# Substitutions in a minibinder against a PAS domain S-box protein

The target was a PAS domain S-box protein from Pseudomonadota, possibly a single domain of it.

Target sequence: MSKIEDNPAEVTSDDILRCMPEALIFADLEGIIRLWNPGAESVFGFTAAESIGQSLDLIIPERLRKAHWEGFQKAINRGGTVPGRGSLVTRSLHKSGEQRYVDMSFAMVKNQTGEIIGSMAVARDATARYLEEKNIRKQLSELTQNSAK

Starting binder sequence: MTKEELLEILFSAPGTKEFKKAQLKASLELIKKFGSEMSGLELFMVYYSGYIGADDEDDDEEDEETERNWKELLKAFKKIDEQ

All structures were modeled, and the binding effects estimated from them have not been tested experimentally.

## 1. Position 15

Tyrosine in place of binder Gly15 left computed binding about unchanged. Glycine had only grazed the target, whereas the ring packed against target Tyr130, Glu133 and Arg137. Binder Ala13 and Pro14 lost their packing on the same patch, which may have offset the gain. The starting design remained the baseline.

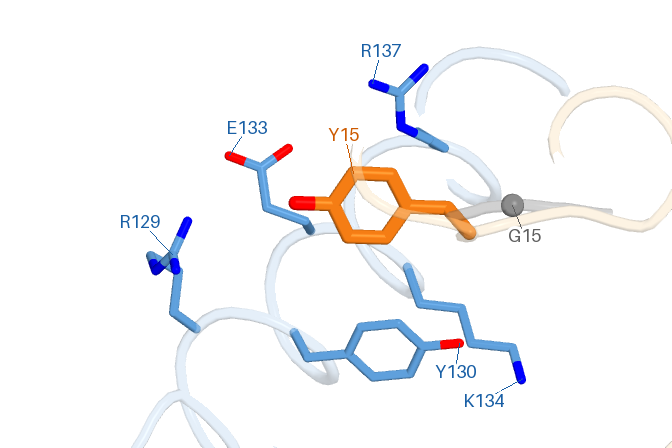
Tyrosine (orange) in place of binder Gly15 (gray), with target Tyr130, Glu133, Lys134 and Arg137 in blue. In every panel, a dashed line is a polar contact in that particular model; the description keeps to bonds found in a majority of the models.

## 2. Positions 15, 36, 44 and 80

With prolines in place of Gly15 and Ser36 and leucines in place of Phe44 and Ile80, computed binding went down sharply. In the baseline, Phe44 lay against target His68, Gly71 and Phe106, while the Ser36 and Ile80 backbones hydrogen-bonded to target Arg78 and Lys74. The variant could not be placed reliably, so lost aromatic packing and helix distortion by Pro36 were only possible causes.

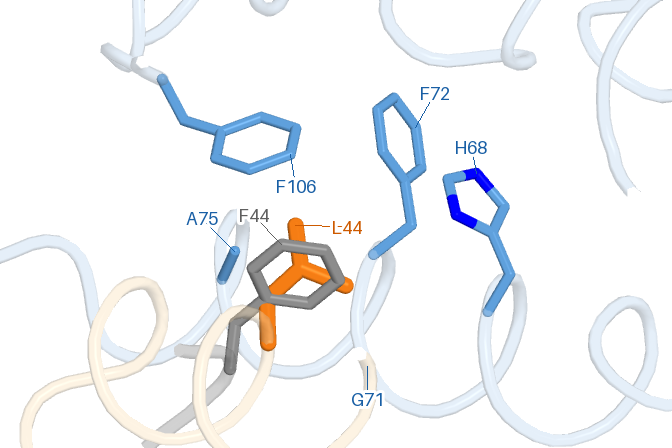
Leucine in place of Phe44, near target His68, Gly71 and Phe106.

## 3. Position 10

Alanine in place of Leu10 was predicted to be advantageous and was carried forward. Neither side chain, in the first helix, touched the target consistently, so direct contacts did not explain the gain. The following loop may have settled differently: binder Ala13 moved from target Glu133 to Val89, and binder Thr16 met target Arg137.

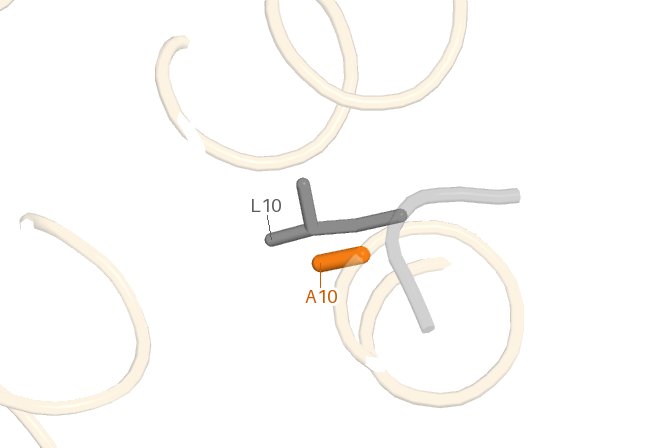
Alanine in place of Leu10, with no target residue near enough to draw.

## 4. Positions 15, 19, 49 and 74

With tyrosine in place of Gly15, glutamates in place of Phe19 and Leu74, and alanine in place of Ser49, computed binding went up. All four entered the baseline.

Tyr15 covered target Tyr130, Glu133, Lys134 and Arg137. In the second helix, Glu19 replaced phenylalanine's packing against target Arg137 with a salt bridge. In the fourth, Glu74 paired with target Lys66, although close to the like-charged target Glu70. Position 49 remained peripheral. The new charge pairs plausibly helped, since Tyr15 alone had been neutral, but neither was tested separately.

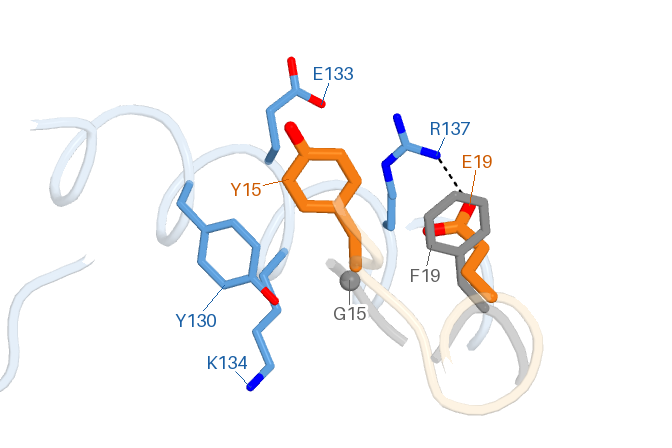
Tyrosine in place of Gly15 and glutamate in place of Phe19, with target Tyr130, Glu133, Lys134 and Arg137.

## 5. Position 13

Tryptophan in place of Ala13 was predicted to be tolerated, and the baseline stood. The larger loop residue kept alanine's contacts with target Val89 and Tyr130 and also reached Asp103, Ala126 and Arg129. Covering more of this partly charged surface brought no evident benefit.

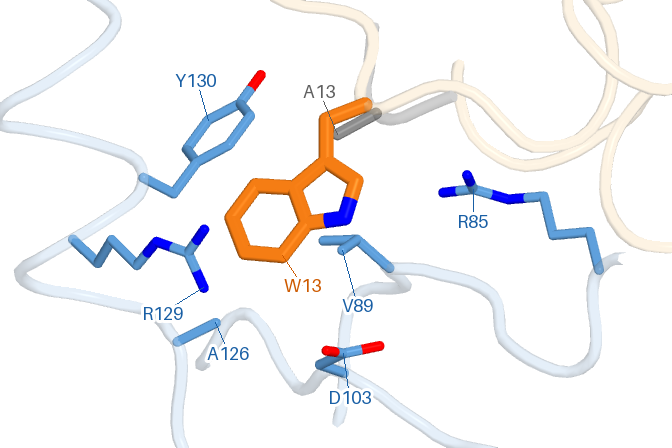
Tryptophan in place of Ala13, among target Val89, Asp103, Ala126, Arg129 and Tyr130.

## 6. Positions 56 and 78

Tyrosine in place of Asp56 and tryptophan in place of Lys78 made little difference to computed binding, and neither was kept. Trp78 removed a positive charge near target Lys66, packed against target Glu70 and Lys74, and hydrogen-bonded to that glutamate. Position 56 still only brushed target Arg63. These apparently favorable contacts did not account for the flat result.

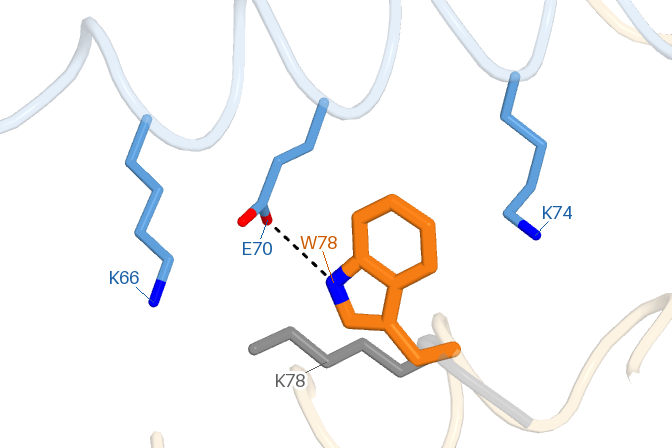
Tryptophan in place of Lys78, beside target Lys66, Glu70 and Lys74.

## 7. Positions 4, 40, 57 and 58

Leucine in place of Glu4, isoleucine in place of Gly40, arginine in place of Glu57 and glutamate in place of Asp58 were together predicted to be severely damaging. Ile40 packed around target Gly79 but lost glycine's backbone hydrogen bond to it, suggesting that a side chain obstructed the close approach of the chains. Arg57 gave up contacts with target Arg91 and Tyr101, and positions 57 and 58 both lost salt bridges to target Lys134. Either region could have contributed.

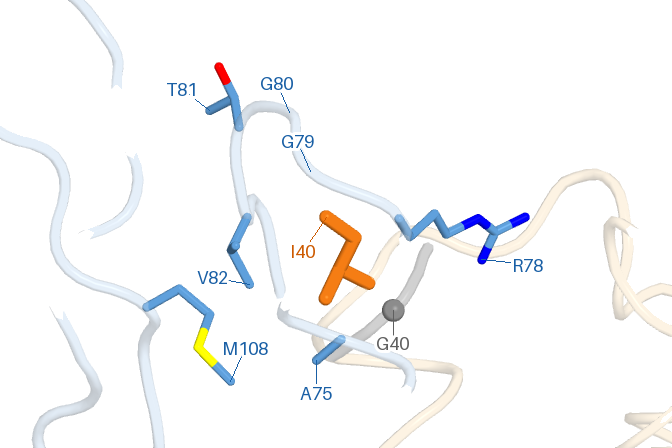
Isoleucine in place of Gly40, against target Ala75, Arg78, Gly79, Gly80 and Val82.

## 8. Position 15

With lysine in place of Tyr15, computed binding held steady, and tyrosine was retained. Lysine's long chain lay against the same target residues as the ring and added a salt bridge to target Glu133. Nearby positive charges on target Lys134 and Arg137 may have canceled that attraction.

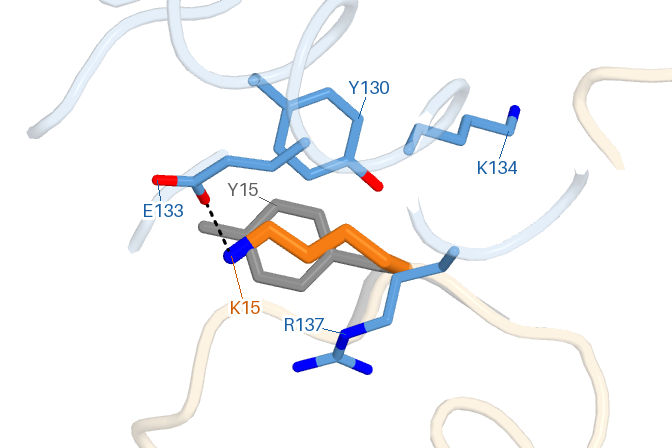
Lysine in place of Tyr15, with target Tyr130, Glu133, Lys134 and Arg137.

## 9. Positions 11 and 49

Glutamate in place of Phe11 and proline in place of Ala49 sent computed binding down. Position 11 exchanged hydrophobic packing against target Leu88 for a salt bridge to target Arg85, and Pro49 lost alanine's faint contact with the same leucine. Uncovering that nonpolar surface may have been costly, as may placing proline, which cannot donate a backbone hydrogen bond, within the third helix.

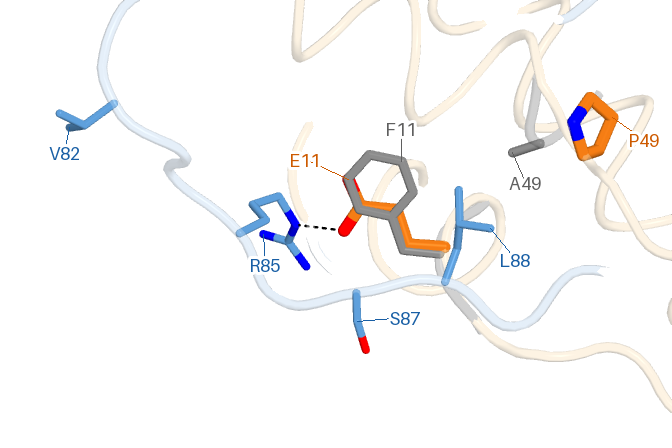
Glutamate in place of Phe11 and proline in place of Ala49, near target Arg85 and Leu88.

## 10. Positions 47 and 55

The variant with threonine in place of Tyr47 and lysine in place of Asp55 was predicted to be damaging. Tyr47 had rested on target Ala67 and hydrogen-bonded to target Glu70, but the shorter threonine made no lasting contact. Lys55 lost aspartate's salt bridges to target Arg63 and Arg91, making only a backbone hydrogen bond to the former. A positive charge probably suited this basic site poorly, although the two effects were not separated.

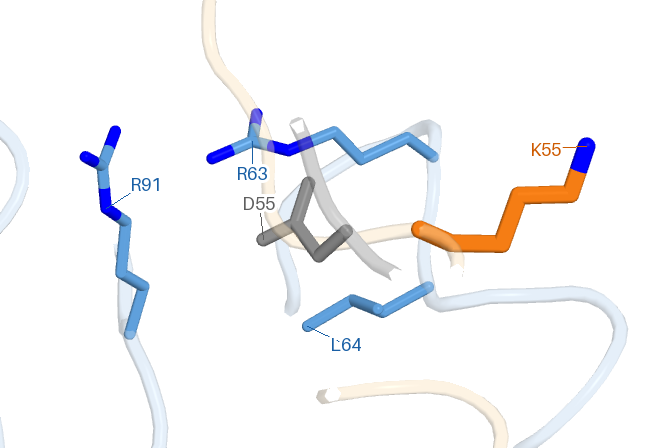
Lysine in place of Asp55, beside target Arg63, Leu64 and Arg91.

## 11. Positions 8, 43, 57 and 74

Asparagine in place of Glu8, methionine in place of Leu43, aspartate in place of Glu57 and valine in place of Glu74 were predicted to be tolerated, but were not adopted. Packing at position 43 shifted from target Arg78 to Lys74. Asp57 still reached target Arg91 and Tyr101 but no longer paired with Lys134, and Val74 lost the bridge to target Lys66. Neither salt bridge appeared essential in this combination.

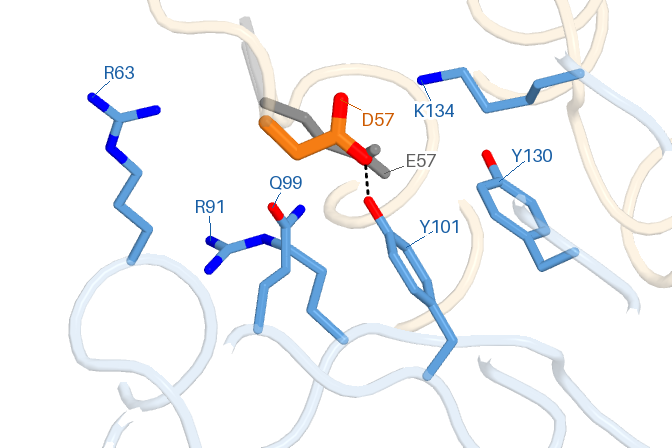
Aspartate in place of Glu57, near target Arg91, Tyr101 and Lys134.

## 12. Positions 51 and 56

With alanine in place of Tyr51 and serine in place of Asp56, computed binding went up, and both joined the baseline. Ala51 largely withdrew from target Ala67, which binder Trp70 now contacted, and binder Phe77 gained a backbone hydrogen bond to target Lys74. Ser56, like aspartate, scarcely reached target Arg63. Removing the ring may have let the fourth helix sit closer, but neither substitution was tested alone.

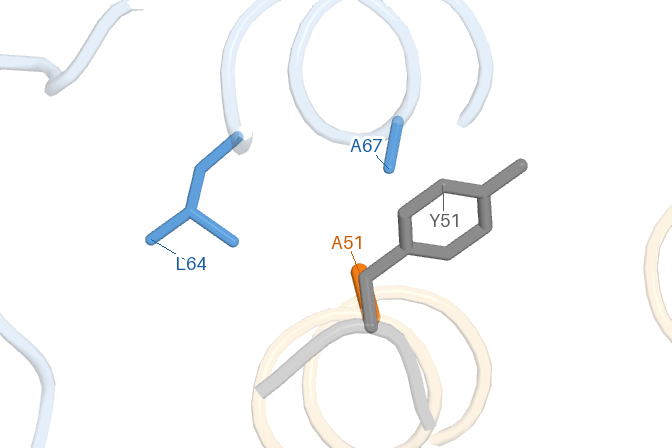
Alanine in place of Tyr51, opposite target Leu64 and Ala67.

## 13. Positions 41, 51, 54 and 74

Asparagine in place of Leu41, lysine in place of Ala51, tyrosine in place of Ala54 and histidine in place of Glu74 drove computed binding far down. No dependable bound arrangement emerged. In the baseline, Leu41 occupied a nonpolar patch of target Val82, Pro83, Phe106 and Ala107, where a polar amide would probably fit poorly. Lysine or tyrosine near target Arg63 and Leu64 could also have interfered.

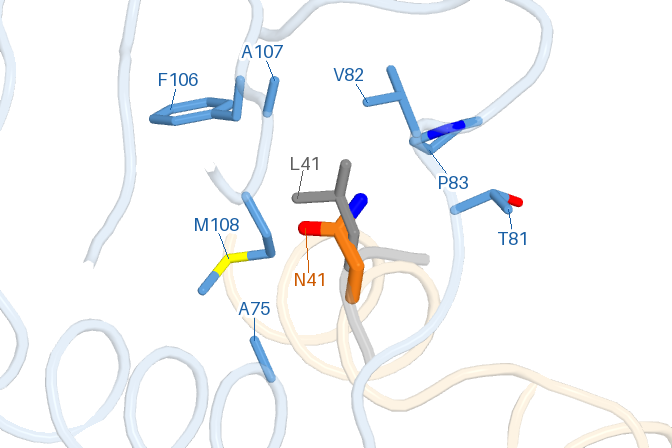
Asparagine in place of Leu41, overlaid on the baseline's pose, with target Val82, Pro83, Phe106 and Ala107.

## 14. Position 58

Glutamine in place of Asp58 had no appreciable effect on computed binding and was not kept. In this baseline, either loop residue only skimmed target Gln99, so removing the charge apparently cost little.

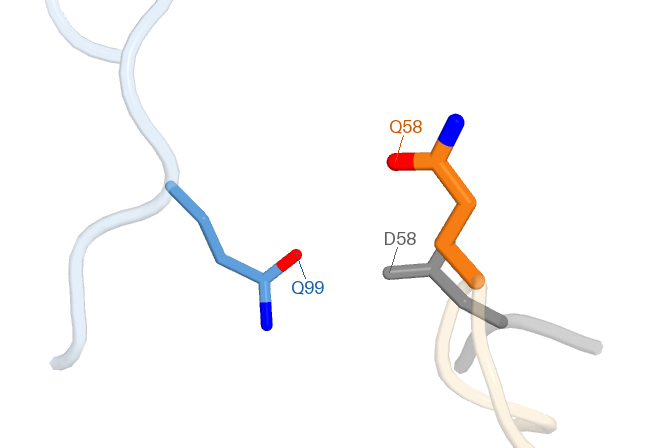
Glutamine in place of Asp58, near target Gln99.

## 15. Positions 43 and 77

Proline in place of Leu43 and glutamine in place of Phe77 were predicted to be damaging. Pro43 still touched target Arg78, but binder Ser36 and Asp81 lost their polar bonds to it. Gln77 remained against target Lys74 while losing the ring's packing on target Glu70 and Gly71. Both a disturbed third helix and reduced aromatic coverage were plausible causes.

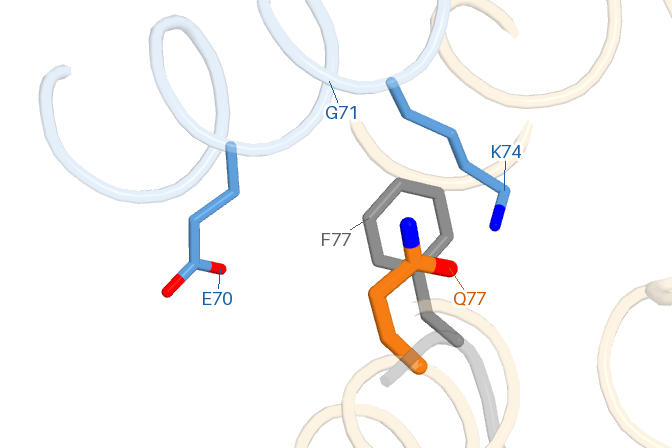
Glutamine in place of Phe77, beside target Glu70, Gly71 and Lys74.

## 16. Positions 42, 56, 57 and 81

With leucine in place of Glu42, tyrosines in place of Ser56 and Asp81, and tryptophan in place of Glu57, computed binding stayed about level, leaving the baseline unchanged. Leu42 gained packing against target Val82 and Pro83, as did Tyr56 against target Arg63. Trp57 and Tyr81 traded salt bridges for packing on target Lys134 and Arg78, respectively, and backbone hydrogen bonds to that arginine disappeared. The added packing may have balanced the polar losses.

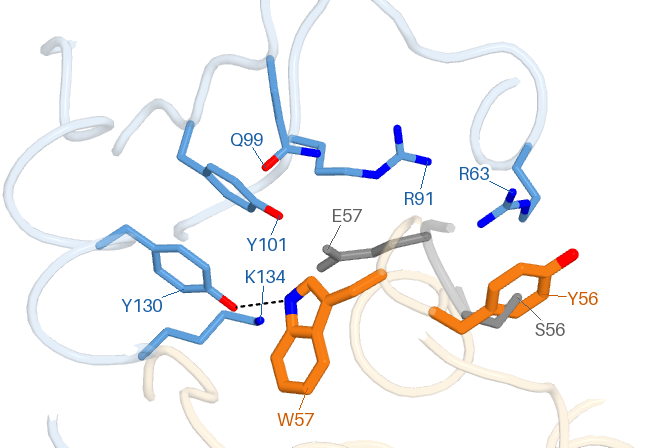
Tryptophan in place of Glu57 and tyrosine in place of Ser56, with target Arg63, Arg91, Tyr130 and Lys134.

## 17. Positions 40, 44, 48 and 52

Glutamate in place of Gly40, methionine in place of Phe44, isoleucine in place of Tyr48 and threonine in place of Ile52 were predicted to be highly damaging. All lay along the third helix. Glu40 lost the backbone bond to target Gly79, as Ile40 had. Met44 no longer reached target His68 or Phe106, Ile48 left target Leu64 and Ala67, and Thr52 exchanged nonpolar packing for a hydrogen bond to target Thr90. The helix face probably fitted less well, though no single substitution could be blamed.

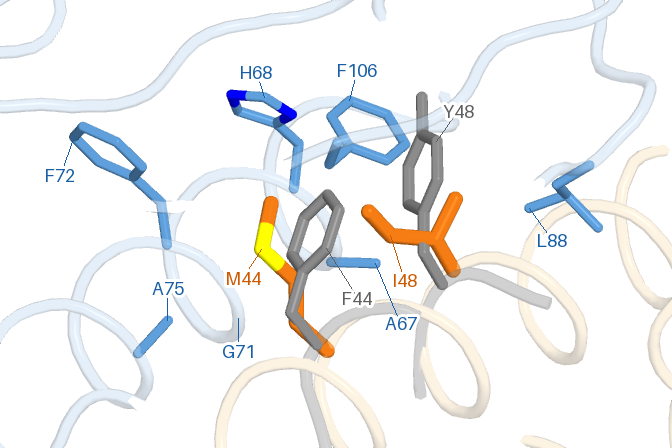
Isoleucine in place of Tyr48 and methionine in place of Phe44, with target Ala67, His68, Gly71, Leu88 and Phe106.

## The final design and the target's preferences

Variant 12 was the best design, with predicted binding far above that of the start. It carried Ala10, Tyr15, Glu19, Ala49, Ala51, Ser56 and Glu74.

Final binder sequence: MTKEELLEIAFSAPYTKEEKKAQLKASLELIKKFGSEMSGLELFMVYYAGAIGADSEDDDEEDEETERNWKELEKAFKKIDEQ

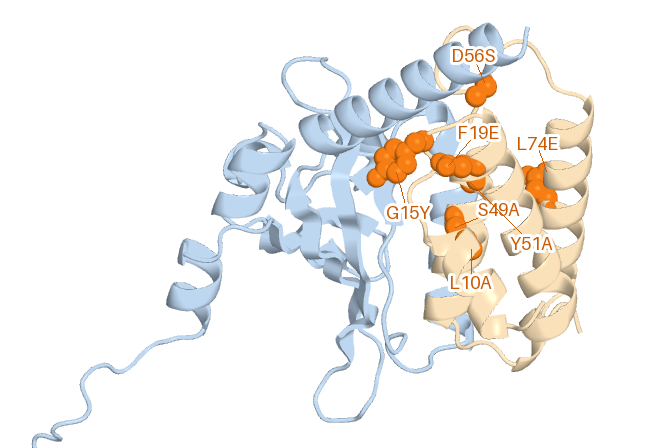
The final complex, with the target pale blue, the binder pale orange and side chains differing from the start as orange spheres.

The predictions favored a third helix with a nonpolar, aromatic face: Leu41, Phe44 and Met45 around target Phe106, and Tyr48 and Ile52 against target Leu88. Glycine at position 40 allowed a backbone bond to target Gly79, and a small residue at position 51 accompanied added contacts from the fourth helix. Binder Phe11, Tyr47 and Phe77 supplied flanking rings. Most of these preferences were inferred from combined substitutions or from contacts alone.

Around this core, the models favored acidic side chains facing target arginines, notably Asp55 at target Arg63 and Arg91 and Glu19 at target Arg137. Binder loop positions 13, 15 and 58 accepted other side chains without predicted gain. The changes to avoid, on this evidence, were a side chain at position 40, polar or smaller replacements for the core hydrophobic residues and flanking rings, a positive charge at position 55, and proline within the helices.